# Minibinder variants against a Pseudomonas PilZ domain-containing protein

Target, a PilZ domain-containing protein from Pseudomonas: MRQFLRHPSELPVELVERKHAFLPKLRLHNISLGGVACNSSKAFRRGTAVELHIPVLGEQARCAGVVAWCRKQADDYLVGITFLDEDSLFRARMVEQVCQIEQYRQQCEEQSGHALPVEEIAQEWVDQHAADFPRFP

Starting binder: QSPSEEEIKRLQSLSKEYSKGLAEYIKILSKGRISEDDEEQMEELFEEMVEIGKEIYKVYRKLQ

Predicted starting complex, target first:
Amino acid sequence: MRQFLRHPSELPVELVERKHAFLPKLRLHNISLGGVACNSSKAFRRGTAVELHIPVLGEQARCAGVVAWCRKQADDYLVGITFLDEDSLFRARMVEQVCQIEQYRQQCEEQSGHALPVEEIAQEWVDQHAADFPRFP
Amino acid sequence: QSPSEEEIKRLQSLSKEYSKGLAEYIKILSKGRISEDDEEQMEELFEEMVEIGKEIYKVYRKLQ
């Protein structure tokens, strides 16, 4: 079991190309308007079958998707992923949300100078993003 | 299209459950060292929250 964190936040995620996946025609028909974005050390071509892996949850916590876009940034890439089924989409969105809430919590603690209850921060974040939170294109 | 009061209460209740789950998940990760029991708890929370998120989506789509 791996213990290392790979994402800038406290939550490790990996984005891996699915080499044996045969989804080229399905990718074109299953790309949705909604998805998630994550940072990657390498570029991915649009249409590449990928898997978002959350190592801390084990090998079974995998989210299959397709690269919708990839943008170069200063030191890495920002990769947009759309998902082939509702379960994968919600798994990937949850991972993203946990990362965003942790970042928001750190910012709030920096500004206030004291630790804030995670429950209050998570509720505040969810309330602020309620309209976007459950979107599935 | 105004949502009913029951639909609003349902969405608010689901949102609170989801926020509580996120907070619990983050608390476990903040421990620094994650035991085997912690990993099982996080996996259980993750599965539970995915289902809650799907329910929120269902209610939200119904209101549109």

All structures and effects on binding were predicted by computation, and none was measured by experiment.

## 1. S15→T / G53→E

Carrying S15→T / G53→E, the binder was predicted to interact more strongly than the starting design, which had no reliable bound arrangement. T15, in the binder's first helix, grazed the target's V126, while E53, in the second, lay against the target's F90. Replacing glycine may have steadied that helix, although neither swap was tested alone. This variant became the running best.

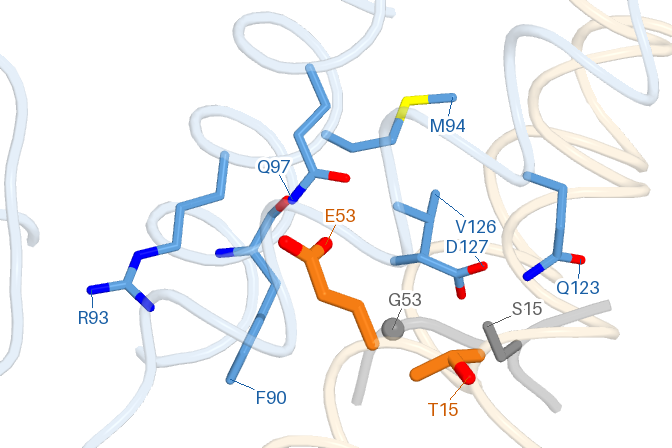
S15→T / G53→E near the target's F90, R93 and V126, with old side chains gray, new ones orange and target residues blue. In every panel, a dashed line is a polar contact in that particular model; the description keeps to bonds found in a majority of the models.

## 2. Y25→F / I26→V / K54→I

In predicted binding, Y25→F / I26→V / K54→I was impaired and was set aside. Position 25 traded the target's M94 for L57, and V26 retained isoleucine's partners. Uncharged I54 could not keep lysine's salt bridge to the target's D87, and the bridge from binder E47 to target R91 also vanished. Lost charge pairing was a plausible cost.

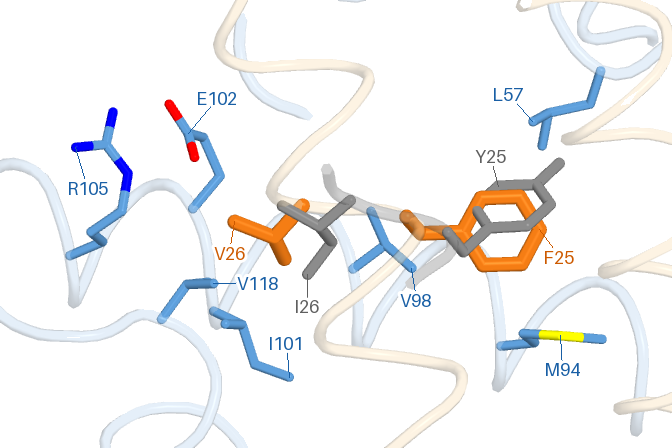
Y25→F / I26→V beside the target's L57, M94, V98, I101 and V118.

## 3. A23→Y / Y60→E

The A23→Y / Y60→E variant looked like a step backward in the model and was dropped. Y23 hydrogen-bonded to the target's E119, but binder K27 lost its salt bridge to that residue. E60 paired with the target's R2 while giving up tyrosine's contact with F133. The new polar contacts apparently did not repay these losses.

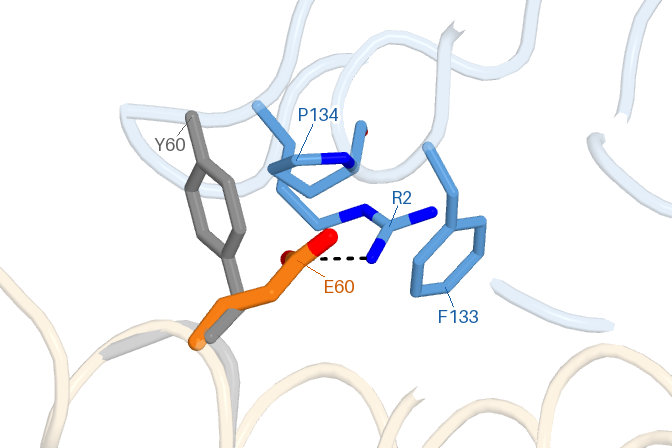
Y60→E near the target's R2, F133 and P134, with the old binder superimposed on the new pose.

## 4. I26→V / K54→M

With I26→V / K54→M, computed engagement fell below the running best, which stayed in place. V26 still touched the target's I101 and V118, and M54 still touched F90, but the bridge to D87 was gone. A new bridge from binder R61 to target E86 seemingly did not compensate. Either swap could have been responsible.

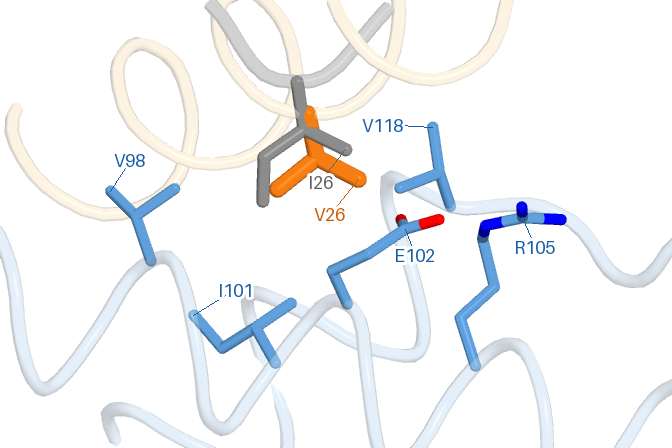
I26→V among the target's V98, I101 and V118.

## 5. S19→F / F46→Y

The S19→F / F46→Y variant was predicted to bind far worse, with no dependable pose, and was discarded. S19 had hydrogen-bonded to the target's Q123 and touched V126, while F46 had nestled among Q60, R91, M94 and V95. A ring at 19 may have been too large, or the added hydroxyl at 46 poorly accommodated.

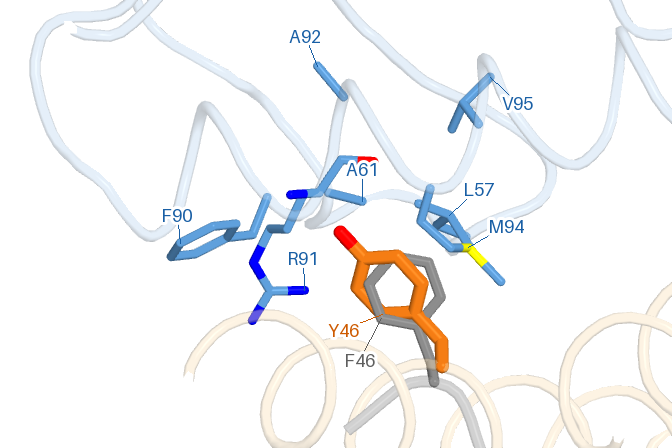
F46→Y beside the target's R91, M94 and V95.

## 6. L22→R / S30→Q / E47→D

Modelling L22→R / S30→Q / E47→D indicated severely impaired binding without a credible complex, so none was kept. L22 had rested on the target's M94 and I101, a greasy surface ill suited to arginine. Aspartate also shortened the side chain that had reached the target's R91, whereas S30 had only brushed R105. The charge at 22 was the likeliest, though unproven, cause.

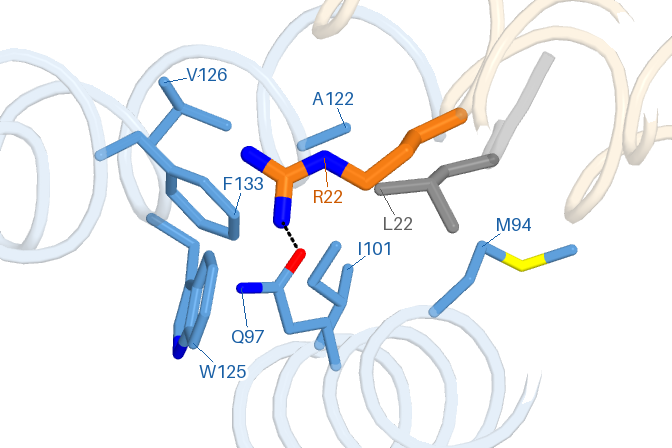
L22→R among the target's M94, I101, V126 and F133.

## 7. M49→F / Y57→V

Carrying M49→F / Y57→V, the binder was expected to interact far more weakly than the running best, and the pair was rejected. No trustworthy pose remained. M49 had contacted the target's M94, and Y57 its F90. Rigid phenylalanine may have crowded the former, while short, branched valine may have failed to reach the latter.

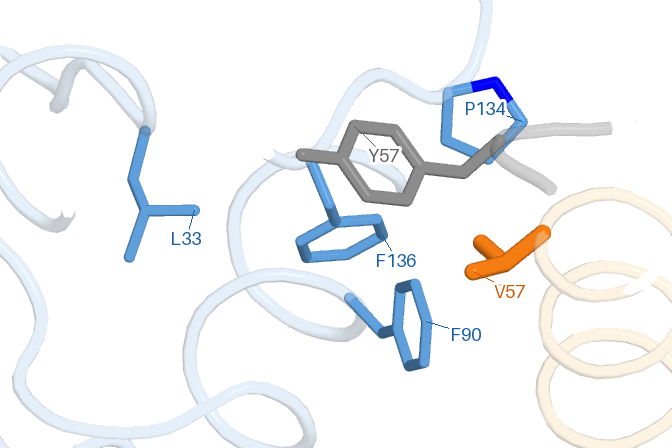
Y57→V near the target's F90, P134 and F136.

## 8. I56→M / Y60→W

For predicted binding, I56→M / Y60→W was an improvement and became the running best. M56 preserved contact with the target's F133. W60 lay against the target's R135, whereas tyrosine had touched F133 and P134, and binder Y57 gained F136. Flexible methionine and a broader ring may together have fitted the target's C-terminal loop better.

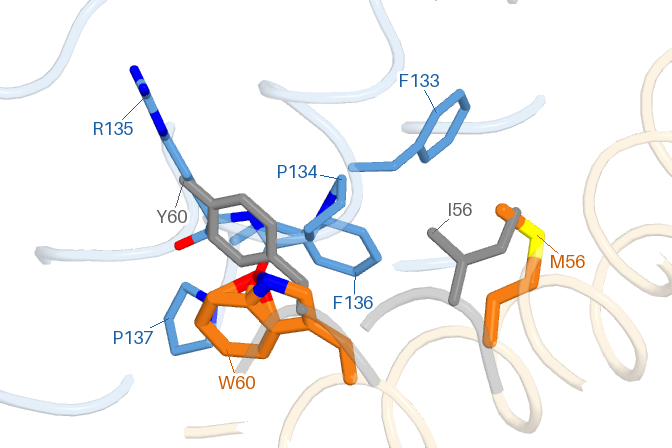
I56→M / Y60→W along the target's F133, P134, R135 and F136.

## 9. L22→M / I26→E

In the model, L22→M / I26→E looked like a large step backward, lacked a convincing pose and was abandoned. Both original residues had touched the target's I101, and I26 had also reached V118. Methionine kept the hydrophobic character, so placing glutamate against these nonpolar side chains seemed the more probable fault.

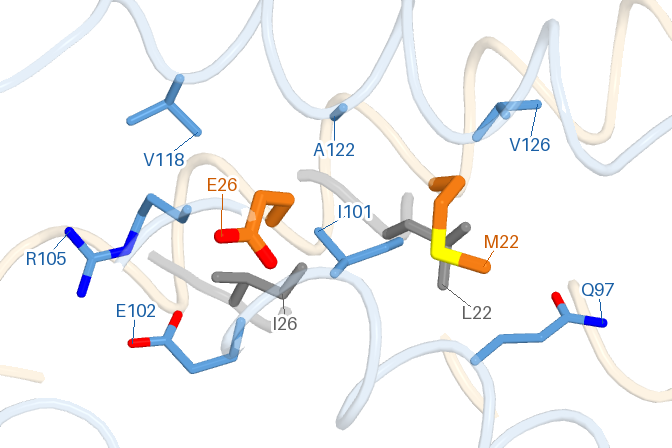
L22→M / I26→E around the target's I101, V118 and A122.

## 10. A23→V / E43→A

The computed effect of A23→V / E43→A was stronger engagement, and both swaps were carried forward. Alanine at 23 had touched the target's V118 and E119; valine met A122, Q123 and V126. A43 settled against the target's Q60, where glutamate had skirted the like-charged E59. Binder L11, T15 and I26 gained contacts while S19 and K27 lost some, suggesting that the first helix had reseated.

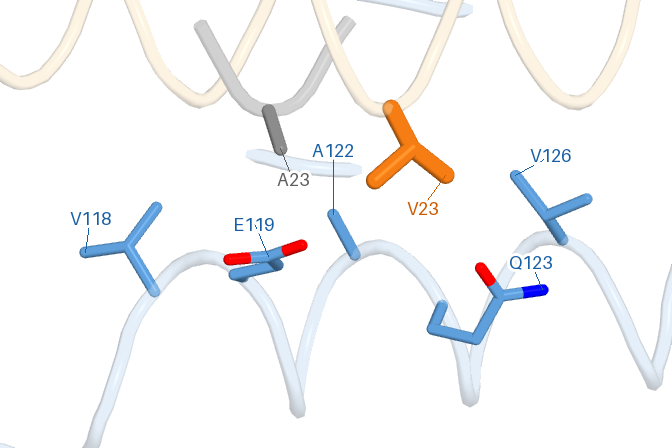
A23→V facing the target's A122, Q123 and V126.

## 11. S19→G / M49→N / Y57→H

The S19→G / M49→N / Y57→H variant probably bound better, by prediction, and became the running best. Like serine, G19 only skimmed the target. N49 kept the target's M94, and H57 kept F90 and F136. Binder L22 gained M94 and W60 gained R135, but Y25 lost M94 and Y18 lost its hydrogen bond to Q97. Smaller side chains may have eased the fit, though the contacts gave no clear explanation.

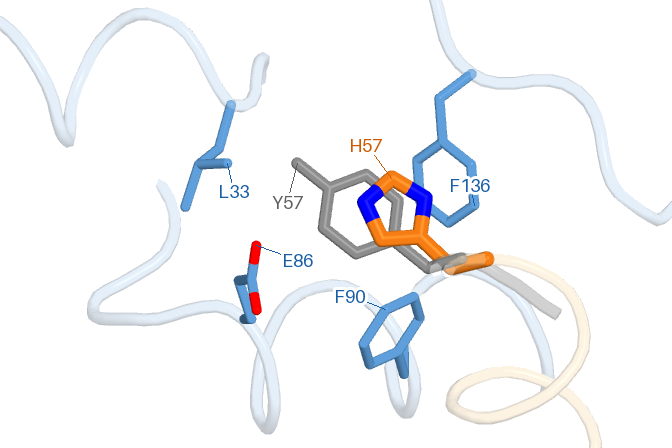
Y57→H near the target's F90 and F136.

## 12. Y18→F / K54→M

When modelled, Y18→F / K54→M appeared to leave binding unaffected and was not adopted. F18 kept tyrosine's contacts with the target's M94, Q97 and F133, implying that the ring mattered more than the hydroxyl. M54 again forfeited the bridge to the target's D87, which therefore seemed dispensable in this setting.

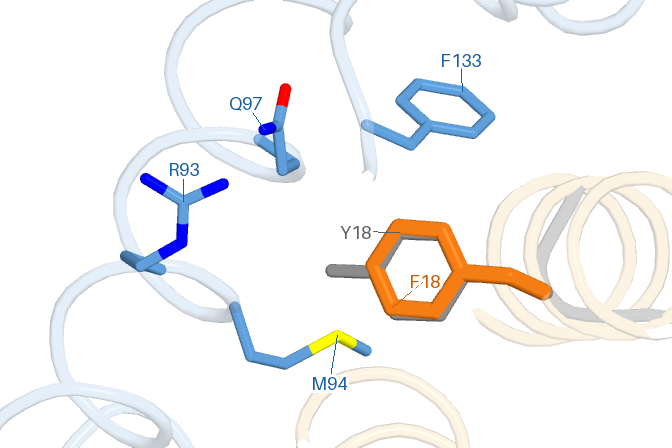
Y18→F against the target's M94, Q97 and F133.

## 13. Y18→V / K27→P

Carrying Y18→V / K27→P, the binder had a far weaker predicted interaction and no reliable placement, so the running best stood. Valine removed the ring that had spanned the target's M94, Q97 and F133. Proline removed the salt bridge to the target's E119 and could have kinked the first helix. Either change might have sufficed.

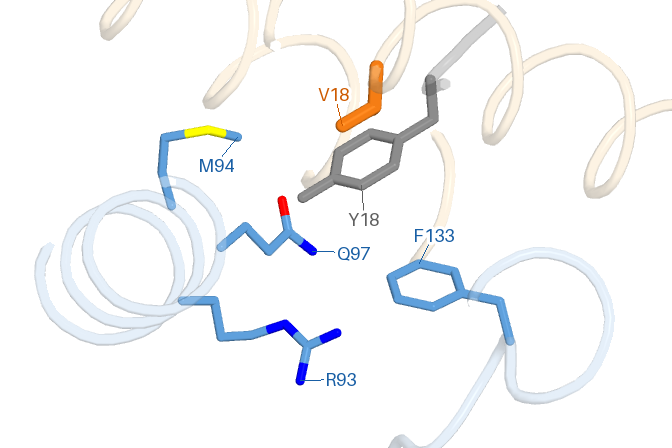
Y18→V near the target's M94, Q97 and F133.

## 14. I8→E / I26→V

Predicted binding was essentially unchanged by I8→E / I26→V, and the pair was not retained. Position 8 made no lasting target contact with either residue. V26 kept the target's I101 but lost V98 and A122. Binder Y18 regained its hydrogen bond to Q97 and Y25 gained contact with Q60, perhaps offsetting the shorter side chain.

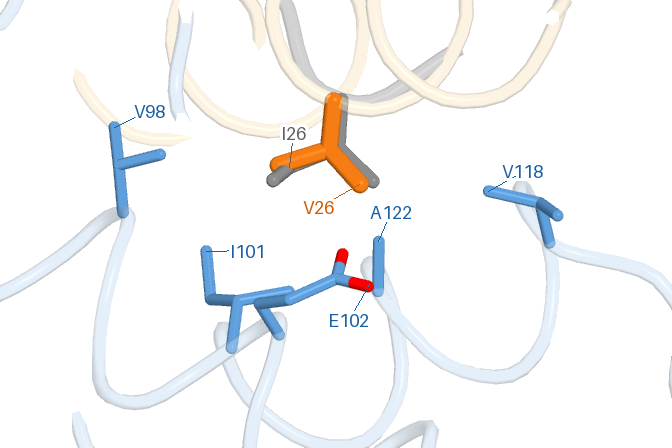
I26→V beside the target's V98, I101 and A122.

## 15. A43→L / E47→Y

The A43→L / E47→Y variant looked like a setback in the calculations and was left behind. L43 made only glancing contact with the target's Q60, which binder F46 also lost. Y47 hydrogen-bonded to the Q60 backbone and leaned on the target's R91, but surrendered the salt bridge. Extra bulk apparently did not replace a close fit and complementary charge.

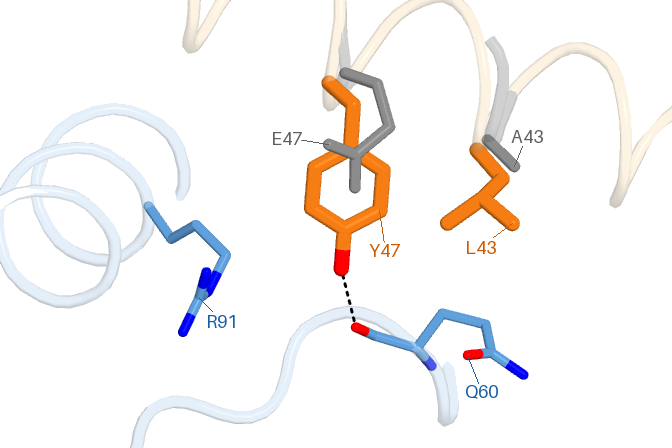
A43→L / E47→Y next to the target's Q60 and R91.

## 16. K27→Y / H57→L

With K27→Y / H57→L, computed engagement was comparable to the running best, which was kept. Y27 touched the target's E119 without a salt bridge, and L57 preserved contact with F90 and F136, so a ring at 57 seemed optional. Binder W60 lost the target's P134 and R135, while M56 gained F136 and R61 paired with E86, possibly balancing the losses.

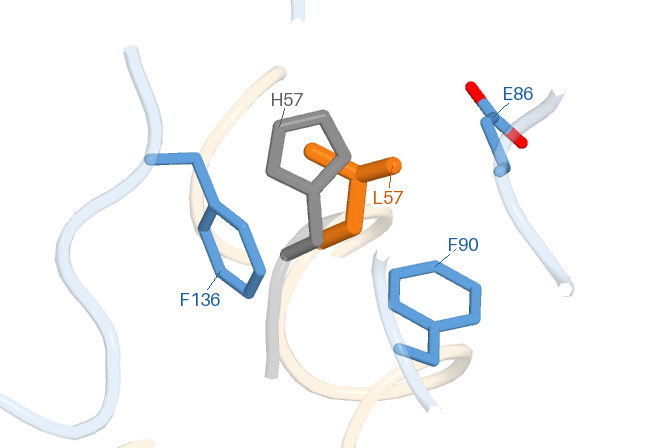
H57→L near the target's F90 and F136.

## 17. T15→Y / G19→M

The T15→Y / G19→M variant was expected to bind much worse, gave no dependable complex and was dropped. T15 had fitted against the target's A130 and F133, with G19 just short of V126 and F133. Enlarging both probably obstructed the helix's approach, consistent with the earlier variant bearing phenylalanine at 19.

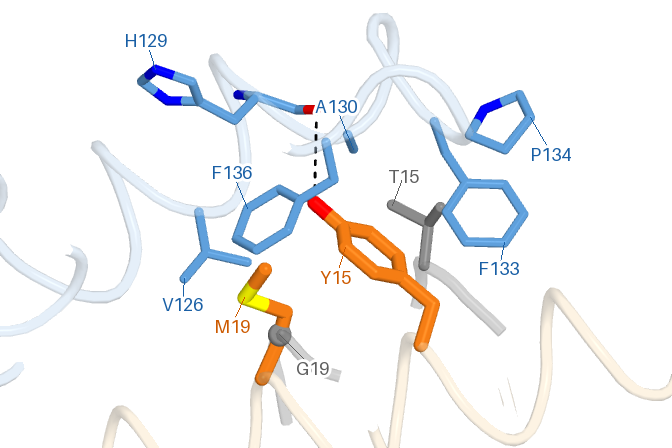
T15→Y / G19→M facing the target's V126, A130 and F133.

## The final design

Variant 11 was the best overall, with a confidently modelled interface and far better predicted binding than the start. It combined S15→T / S19→G / A23→V / E43→A / M49→N / G53→E / I56→M / Y57→H / Y60→W.

Final binder: QSPSEEEIKRLQSLTKEYGKGLVEYIKILSKGRISEDDEEQMAELFEENVEIEKEMHKVWRKLQ

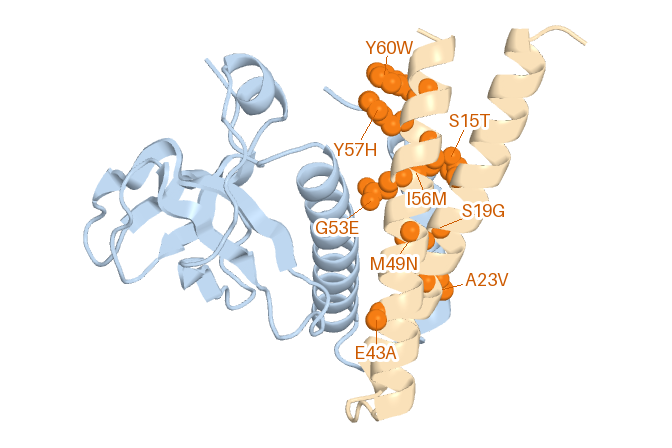
The final complex, with the target pale blue, the binder pale orange and side chains that differ from the start as orange spheres.

## What the target wants from a binder

The predictions favored a largely hydrophobic center. The binder's Y18, L22, Y25, I26 and F46 covered the target's M94, V95, V98, I101 and F133, with an aromatic ring preferred at 18 and aliphatic side chains at 22 and 26. Small residues suited binder positions 15, 19 and 43, and valine suited 23. Along the target's C-terminal loop, the models favored methionine at 56, tryptophan at 60 and a residue at 57 able to reach the target's F90 and F136.

Around this center, binder E47, E53, K54 and K27 paired with the target's R91, R93, D87 and E119, respectively, although the lysines appeared replaceable. The predictions argued against charge at 22 or 26, bulk at 15 or 19, valine at 18 or 57, and proline within the first helix. Because every swap was tested alongside others, these preferences remained inferences.